# Fitting an antibody to the charged helical surface of a DUF4351 protein

A surface that mixes acids, arginines and leucines poses an awkward chemical problem: a binder must cover the nonpolar side chains without leaving nearby charges stripped of water and unpaired. Here an antibody Fv faced such a site on a DUF4351 domain-containing protein from Pseudomonadota. All structures and binding effects were predicted by a model, and experiments might show otherwise.

Target sequence: MIGGSHGAGIDRLPTGRSKGELIVLTRLLTRRFGPLDAAVSERLQKATSAELEQWADNILDARRLEEVFGVG

Starting Fv: VH: QVQLQQSGSELVRPGASVKLSCKASGYTSTYARTHWVKQRPGQGLEWIGTIRTSNGKTYYDEKFKNKATLTVDTSSSTAFMQLSSLTSEDSAVYFCTRFELDEYTLVALLYWGQGTLVTVSA VL: QAVVTQESALTTSPGETVTLTCRSSTGADISRYIINWVQEKPDHFFTGLIGDTSNRLPGVPARFSGSLIGHKAALTITGAQTEDESVYFCALSLSSQLVFGGGTKLTVL

The predicted pose of the binder on its target:
Amino acid sequence: MIGGSHGAGIDRLPTGRSKGELIVLTRLLTRRFGPLDAAVSERLQKATSAELEQWADNILDARRLEEVFGVG
Amino acid sequence: QVQLQQSGSELVRPGASVKLSCKASGYTSTYARTHWVKQRPGQGLEWIGTIRTSNGKTYYDEKFKNKATLTVDTSSSTAFMQLSSLTSEDSAVYFCTRFELDEYTLVALLYWGQGTLVTVSA
Amino acid sequence: QAVVTQESALTTSPGETVTLTCRSSTGADISRYIINWVQEKPDHFFTGLIGDTSNRLPGVPARFSGSLIGHKAALTITGAQTEDESVYFCALSLSSQLVFGGGTKLTVL
């Protein structure tokens, strides 16, 4: 499949704890707000561990999708 | 798994204040919320308020906004609720609950403390 | 504020399957909430059963399951036992608030 150098997109996923956080966050987002569009999915895949932790902390309070990614 | 240990029963006089504690132990998550819940005999459950353990942000039901004050001490994994200006209507069992994202099951689960009986008696 | 509605009482027999339901009085799609089920045993002993609609908490017997049925959350006890006689609450979480239903008293005869 990949004839290129590009394992890097998947390598932006933090390993271990952060991968678990991404899975949980993605499931909660999908549940609350429906299927995620490509832009949101890409943003999640590019997230740092710090961003994932902040967004996972935010989702329990969020009423709209943008509130997860922003300061509430 | 998470275990919640609440402080012991309180017998207090009207007009006084009481501070209840709720210590979390075992496996804990960074995504915790502590809710406080009131139950009087023969009545259902009333949500009092919530504290976000990461930053101490609080949310209160309007009924309890001037009655309860929620705090957290992250170094001891202990949440607190102070109830002020006590009246007989405050006699109840008070529960802490802890809402966590479980890193292994990947779900949000609600754990319950054993409850603290508060009796307000003249 | 949303009112969360549950059956006030249900009766079943040992070995039977019984389903308890939970809905918002506004008719809003309940699937938007993080939905929990809690059992109250005698002397105000509360134990969580189901988190996030369908996930059993550690130590909860497999006969308890959670699901969505239409616009309602459902707690199903498959093969009820006499010890299941309790009051069951649903709790809906949204925006750091927690809203409880009035509870269903389950009698097992």
């Amino acid at each position: 499949m990949i004839g290129g150098s590009h394992g890097a997109g998947i390598d932006r996923l933090p390993t271990g704890r952060s991968k678990g956080e991404l899975i949980v966050l993605t499931r909660l987002l999908t549940r609350r707000f429906g299927p995620l569009d490509a832009a949101v999915s890409e943003r999640l895949q590019k997230a740092t561990s710090a961003e994932l932790e902040q967004w996972a902390d935010n989702i329990l309070d969020a009423r709209r999708l943008e509130e997860v990614f922003g300061v509430g | 798994q998470v275990q919640l240990q609440q402080s012991g029963s309180e017998l207090v006089r009207p007009g006084a204040s009481v501070k209840l504690s709720c210590k979390a132990s075992g496996y804990t998550s960074t995504y915790a919320r502590t809710h406080w819940v009131k139950q009087r005999p023969g009545q259902g459950l009333e949500w009092i308020g919530t504290i976000r353990t990461s930053n101490g942000k609080t949310y209160y039901d309007e009924k309890f906004k001037n009655k309860a004050t929620l705090t957290v001490d992250t170094s001891s994994s202990t949440a607190f609720m102070q109830l002020s200006s006590l009246t007989s209507e405050d006699s109840a069992v008070y529960f802490c609950t802890r809402f966590e994202l479980d890193e292994y099951t990947l779900v949000a689960l609600l754990y319950w403390g054993q409850g603290t009986l508060v009796t307000v008696s003249a | 504020q949303a009112v969360v509605t549950q059956e006030s009482a249900l009766t079943t027999s040992p070995g039977e399957t019984v389903t308890l339901t939970c809905r918002s009085s506004t008719g809003a799609d309940i699937s938007r909430y993080i939905i929990n089920w809690v059992q109250e045993k005698p002397d105000h002993f509360f134990t969580g059963l189901i988190g996030d609609t369908s996930n059993r908490l550690p130590g909860v017997p497999a006969r308890f399951s959670g699901s969505l049925i239409g616009h309602k959350a459902a707690l199903t006890i498959t093969g009820a036992q006499t010890e299941d006689e309790s009051v069951y609450f649903c709790a809906l979480s949204l925006s750091s608030q927690l809203v409880f239903g009035g509870g269903t008293k389950l009698t097992v005869l």

Antibody residues carry H: or L: for the heavy or light chain and are numbered sequentially along each; unprefixed residues belong to the target. Each trial was compared with the baseline, the best design up to that point.

## The heavy chain around Asp57 and Asp61

Trial 1 combined H:Tyr31Arg with L:Ser95Gly. The CDR-H1 tyrosine had hydrogen-bonded to Glu21 and rested against Glu53, Ala56 and Asp57, while the CDR-L3 serine lay against Arg63. Predicted affinity was essentially unchanged. The arginine covered the same patch, trading the Glu21 bond for one to the Glu53 backbone, and the glycine only grazed the target. Neither original side chain seemed essential.

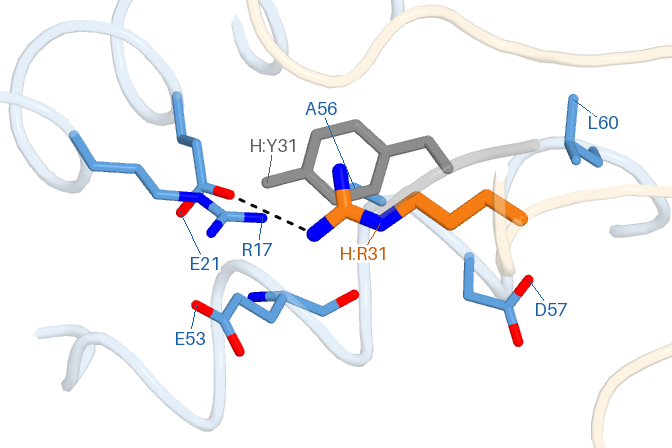
H:Tyr31Arg near Glu21, Glu53, Ala56 and Asp57, with the old side chain gray, the new one orange and target residues blue. In every panel, a dashed line is a polar contact in that particular model; the text follows the consensus of the predictions, so the two can differ.

Trial 2 made the edit H:Arg52Asp in CDR-H2, where the arginine had formed salt bridges with Asp57 and Asp61 and a hydrogen bond to Asn58. Predicted affinity fell. No reliable binding arrangement emerged, but an acid facing two target acids would probably be repelled.

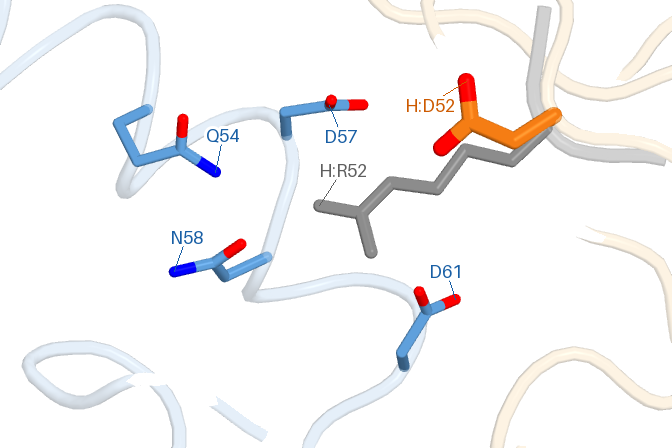
H:Arg52Asp beside Asp57, Asn58 and Asp61.

In trial 3, H:Tyr31Ser removed the ring lying over Glu53, Ala56 and Asp57, and H:Leu101Gly removed a CDR-H3 side chain touching Leu28. The pair was computed to be neutral. The serine reached only Asp57, and the glycine made no lasting contact. The antibody shifted, however, and new contacts, including L:Ser31 with Arg31 and L:Leu94 with Arg32, may have compensated.

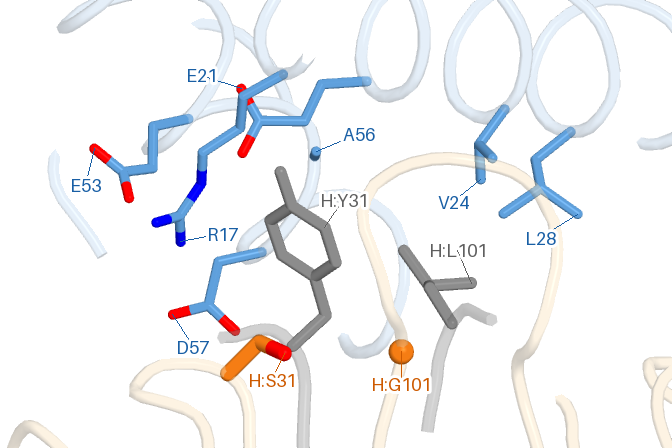
H:Tyr31Ser and H:Leu101Gly with Leu28, Glu53, Ala56 and Asp57.

Trial 4 paired H:Arg52Ser, at the arginine bridging Asp57 and Asp61, with H:Phe99Asn, at a CDR-H3 ring against Leu60. Predicted affinity held steady. In a shifted pose, the serine hydrogen-bonded to Asp57 and the asparagine to the Leu60 backbone. H:Ser54 lost its bond to Asp57, while H:Tyr104 met Arg27 and H:Leu106 met Leu60. Together, the gains perhaps offset the missing salt bridges.

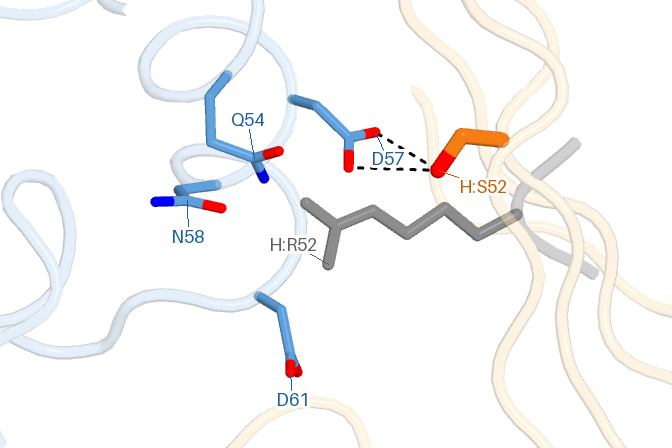
H:Arg52Ser facing Asp57, Asn58 and Asp61.

Trial 5, H:Tyr59Phe, deleted a CDR-H2 hydroxyl that had bonded to Asp61. This made little difference to predicted affinity. The pose moved and the phenylalanine found no stable partner, suggesting that the bond had contributed little.

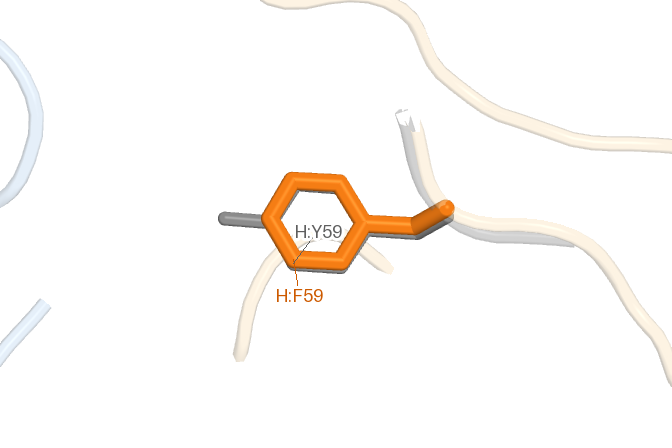
The site of H:Tyr59Phe, with no target residue near enough to draw.

Trial 6 applied H:Arg33His and H:Arg52Lys. Both arginines had paired with Asp57 and Asp61, and H:Arg33, in CDR-H1, had also touched Leu60 and bonded to the Asp57 backbone. The edits were computed to be unfavorable, and the complex could not be placed with confidence. Histidine is mostly uncharged and lysine lacks arginine's broad array of hydrogen-bond donors, so either could have been responsible. The starting design remained the baseline.

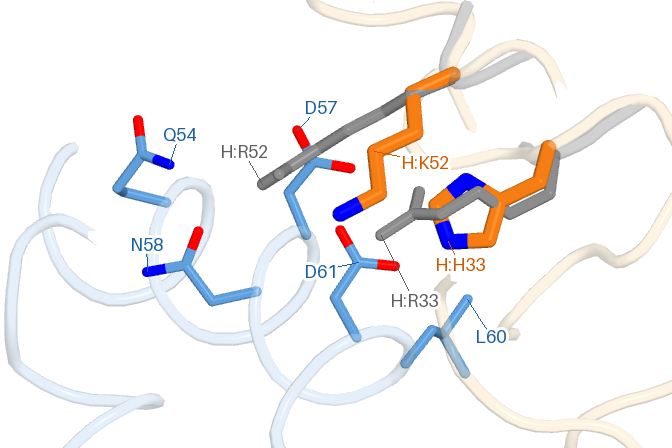
H:Arg33His and H:Arg52Lys around Asp57, Leu60 and Asp61.

## Leu60 and the target's Arg31 and Arg32

Trial 7 introduced L:Ile34Tyr in CDR-L1, where the isoleucine had only brushed Leu60. Predicted affinity rose, and the edit entered the baseline. The tyrosine lay against Leu60 and Arg32 and hydrogen-bonded to the latter, while the adjusted pose added a backbone hydrogen bond between L:Ser96 and Asp61. A large ring with a polar tip probably suited this junction of nonpolar and charged surface.

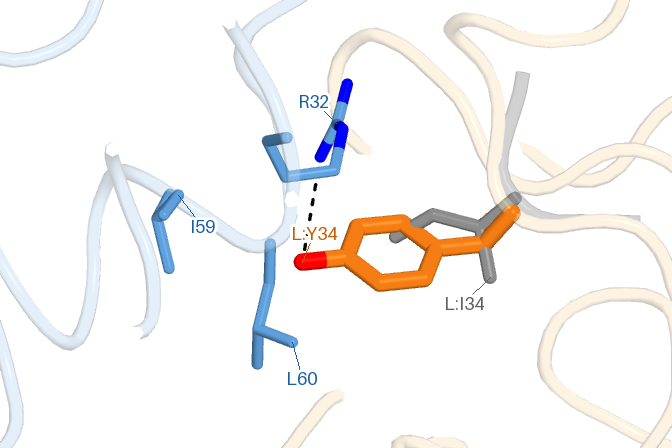
L:Ile34Tyr alongside Arg32, Ile59 and Leu60.

In trial 8, L:Asp52Asn neutralized the CDR-L2 acid that had formed a salt bridge with Arg31. Predicted affinity stayed level. The asparagine scarcely reached Arg31, so the bridge apparently added little, as often happens when water competes for both charges.

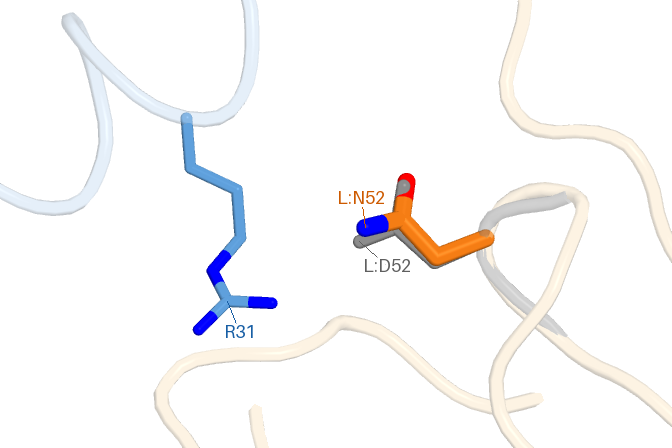
L:Asp52Asn opposite Arg31.

Trial 9 tested H:Arg33Leu alone, replacing the side chain that had engaged Asp57, Asp61 and Leu60. This was computed to be unfavorable, and the resulting pose was uncertain. Leucine might still suit Leu60, but it offers the aspartates neither charge nor side-chain hydrogen bonds, the likely reason for the loss.

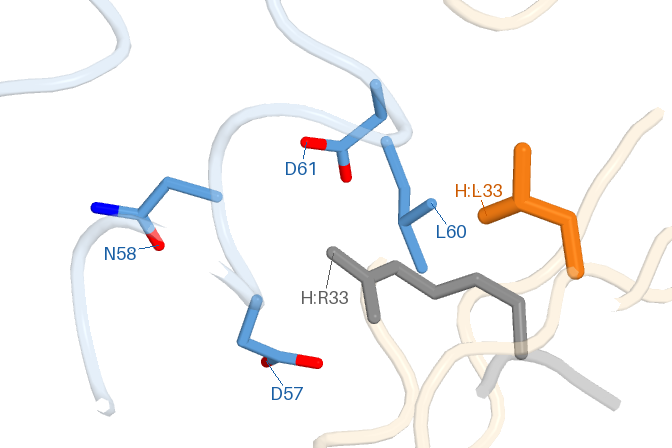
H:Arg33Leu near Asp57, Leu60 and Asp61.

Trial 10 joined L:Tyr34Ser, at the ring against Arg32 and Leu60, with L:Leu94Ser, at a CDR-L3 residue skimming Asp61 and Arg63. Predicted affinity fell, and no trustworthy pose was available to inspect. Losing the ring was a plausible cause, given trial 7, though the second edit could have contributed.

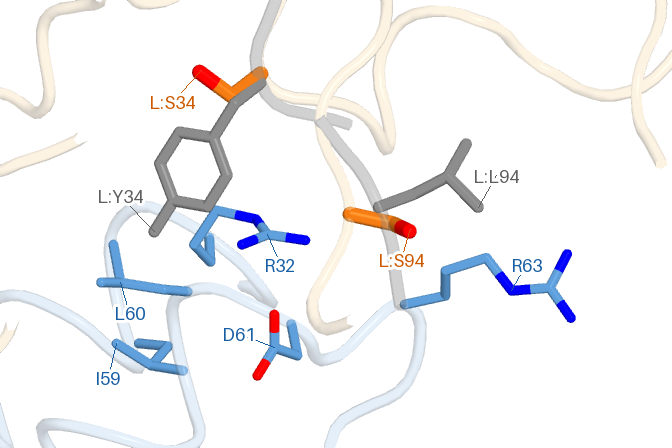
L:Tyr34Ser and L:Leu94Ser with Arg32, Leu60, Asp61 and Arg63.

## The CDR-H1 and CDR-H3 loops

Trial 11 brought together H:Thr30Gly and H:Asp102Lys. The threonine had made only glancing contact with Asp57, and the aspartate had no consistent target partner. The computed effect was negligible. Although the pose shifted, neither replacement engaged the target any further, which suggested that both positions were peripheral.

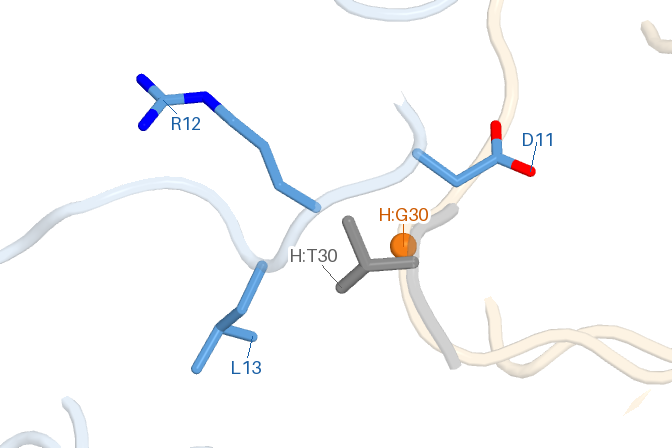
H:Thr30Gly with Asp11, Arg12 and Leu13.

Trial 12 combined H:Tyr31Leu and H:Glu103Tyr. In the baseline, the tyrosine lay on Ala56 and Asp57, while the glutamate no longer held its initial salt bridge to Arg17. Predicted affinity hardly moved. The leucine preserved the packing, and the new tyrosine reached Val24, but that added contact brought no evident net benefit. L:Ile34Tyr was still the only edit carried forward.

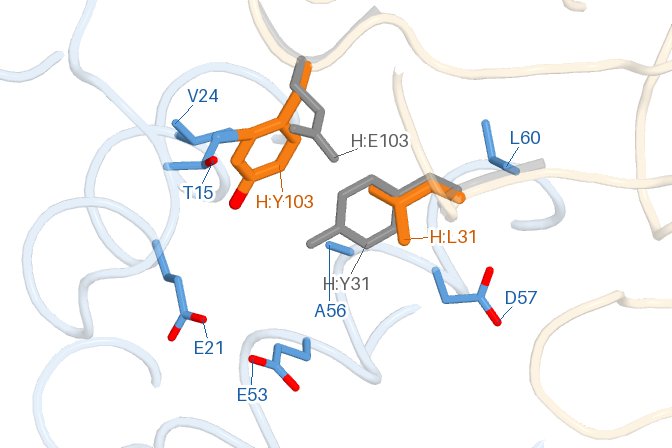
H:Tyr31Leu and H:Glu103Tyr near Val24, Ala56 and Asp57.

## The Arg63 loop and the adjoining helix

Trial 13 made the edits L:Arg32Gln and L:Leu94Gly. The CDR-L1 arginine had shared a backbone hydrogen bond with the target's own Arg32 and bonded to the Arg63 backbone; the leucine had lightly touched Asp61 and Arg63. Predicted affinity rose sharply, and both edits joined the baseline.

The glutamine kept the bond to Arg32 and now both hydrogen-bonded to Arg63 and nestled against it, while the glycine merely grazed Asp61. Removing a positive charge near target arginines may have eased repulsion, and glycine may have let CDR-L3 settle more comfortably. Their shares of the gain could not be separated.

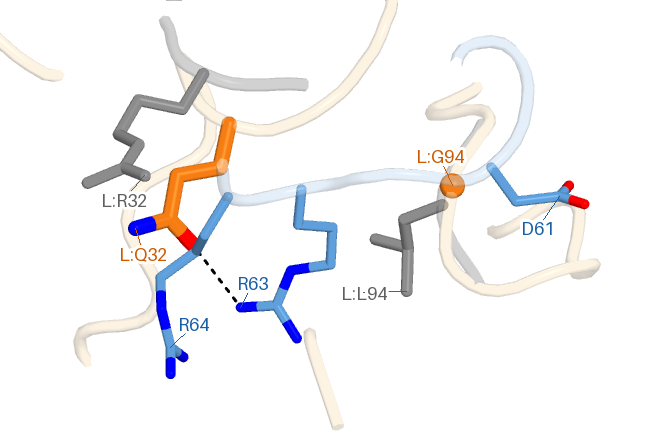
L:Arg32Gln and L:Leu94Gly beside Asp61, Arg63 and Arg64.

Trial 14 coupled H:Ser54Thr, at a CDR-H2 hydroxyl bonded to Asp57, with H:Leu101Ile, at the side chain touching Leu28. The combination was computed to be favorable and became the baseline. Threonine retained the hydrogen bond and added packing against Asp57, while isoleucine reached Leu60 as well as Leu28. Either branched side chain, or both, probably tightened the fit while preserving the existing chemistry.

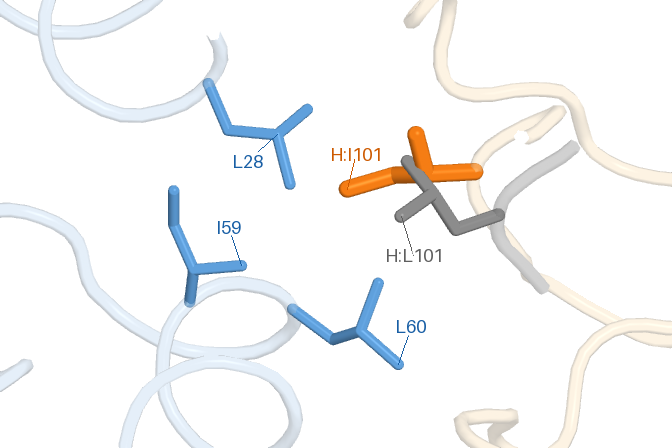
H:Leu101Ile among Leu28, Ile59 and Leu60.

In trial 15, H:Arg52Ala shortened an arginine paired with Asp57 and Asp61, and L:Asn55Tyr enlarged a CDR-L2 residue at the fringe of Arg31. Predicted affinity fell. Neither new side chain kept a steady hold on the target. The lost salt bridges were the likelier cause, especially as alanine, unlike the serine in trial 4, had no hydroxyl to offer Asp57.

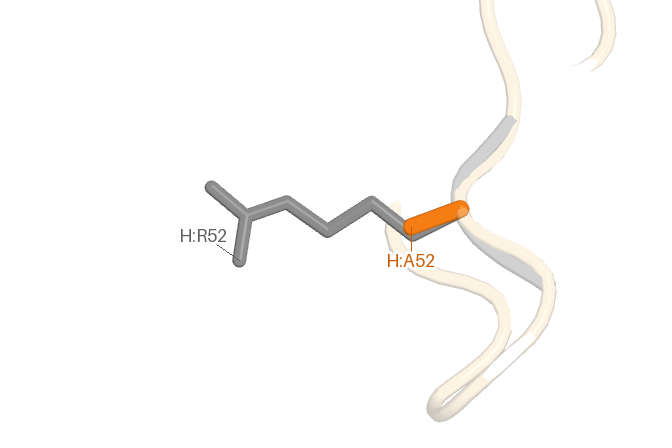
The site of H:Arg52Ala, with no target residue near enough to draw.

Trial 16 paired H:Phe99Leu, at the ring on Leu60, with L:Ser96Lys, at a CDR-L3 serine linked to Asp61 by backbone and side-chain hydrogen bonds. These edits were computed to be unfavorable. Leucine still met Leu60, but lysine only leaned against Asp61, forming no salt bridge. Despite some new contacts elsewhere, L:Gln32 lost its hold on Arg63 and L:Tyr34 lost a bond to the Ile59 backbone. The long lysine may have disturbed this light-chain network, although its effect was not isolated.

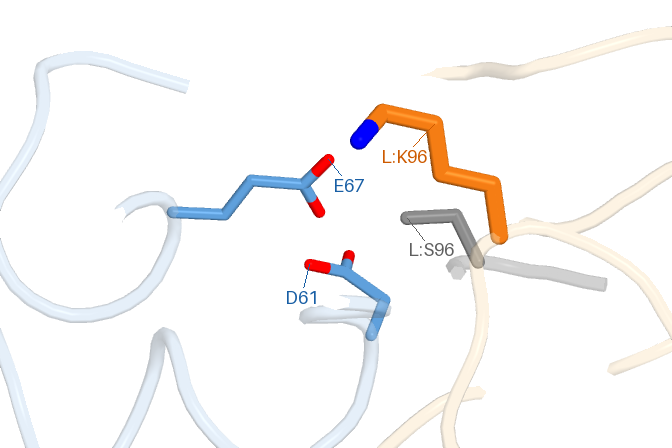
L:Ser96Lys with Asp61 and Glu67.

## The interface as a whole

The best design came from trial 14 and carried H:Ser54Thr, H:Leu101Ile, L:Arg32Gln, L:Ile34Tyr and L:Leu94Gly. Its predicted affinity was far above that of the start, and its interface was modelled with confidence.

Final Fv: VH: QVQLQQSGSELVRPGASVKLSCKASGYTSTYARTHWVKQRPGQGLEWIGTIRTTNGKTYYDEKFKNKATLTVDTSSSTAFMQLSSLTSEDSAVYFCTRFEIDEYTLVALLYWGQGTLVTVSA VL: QAVVTQESALTTSPGETVTLTCRSSTGADISQYYINWVQEKPDHFFTGLIGDTSNRLPGVPARFSGSLIGHKAALTITGAQTEDESVYFCALSGSSQLVFGGGTKLTVL

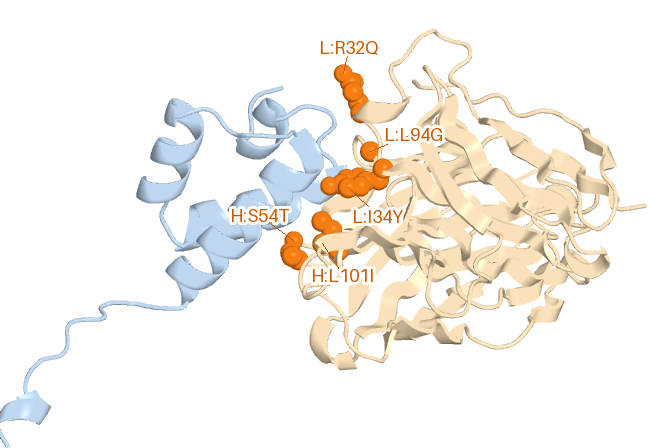
The final complex, with the target pale blue, the antibody pale orange and side chains that differ from the start as orange spheres.

The predictions favored meeting Asp57 and Asp61 with H:Arg33 and H:Arg52, supported by the small hydroxyl side chains of H:Thr54 and L:Ser96. Around Leu28 and Leu60 they favored nonpolar cover, supplied by H:Ile101 and H:Phe99, with L:Tyr34 spanning Leu60 and Arg32. Near Arg63, they preferred the neutral, polar L:Gln32 together with the compact L:Gly94.

H:Tyr31, H:Tyr59 and L:Asp52 tolerated the replacements tried, despite their visible contacts. The predictions argued against an acid in place of H:Arg52 or a nonpolar residue in place of H:Arg33. Less directly, through paired edits, they also argued against removing all side-chain hydrogen bonding at H:Arg52, shrinking L:Tyr34, or replacing L:Ser96 with a long side chain, even one whose charge looked complementary.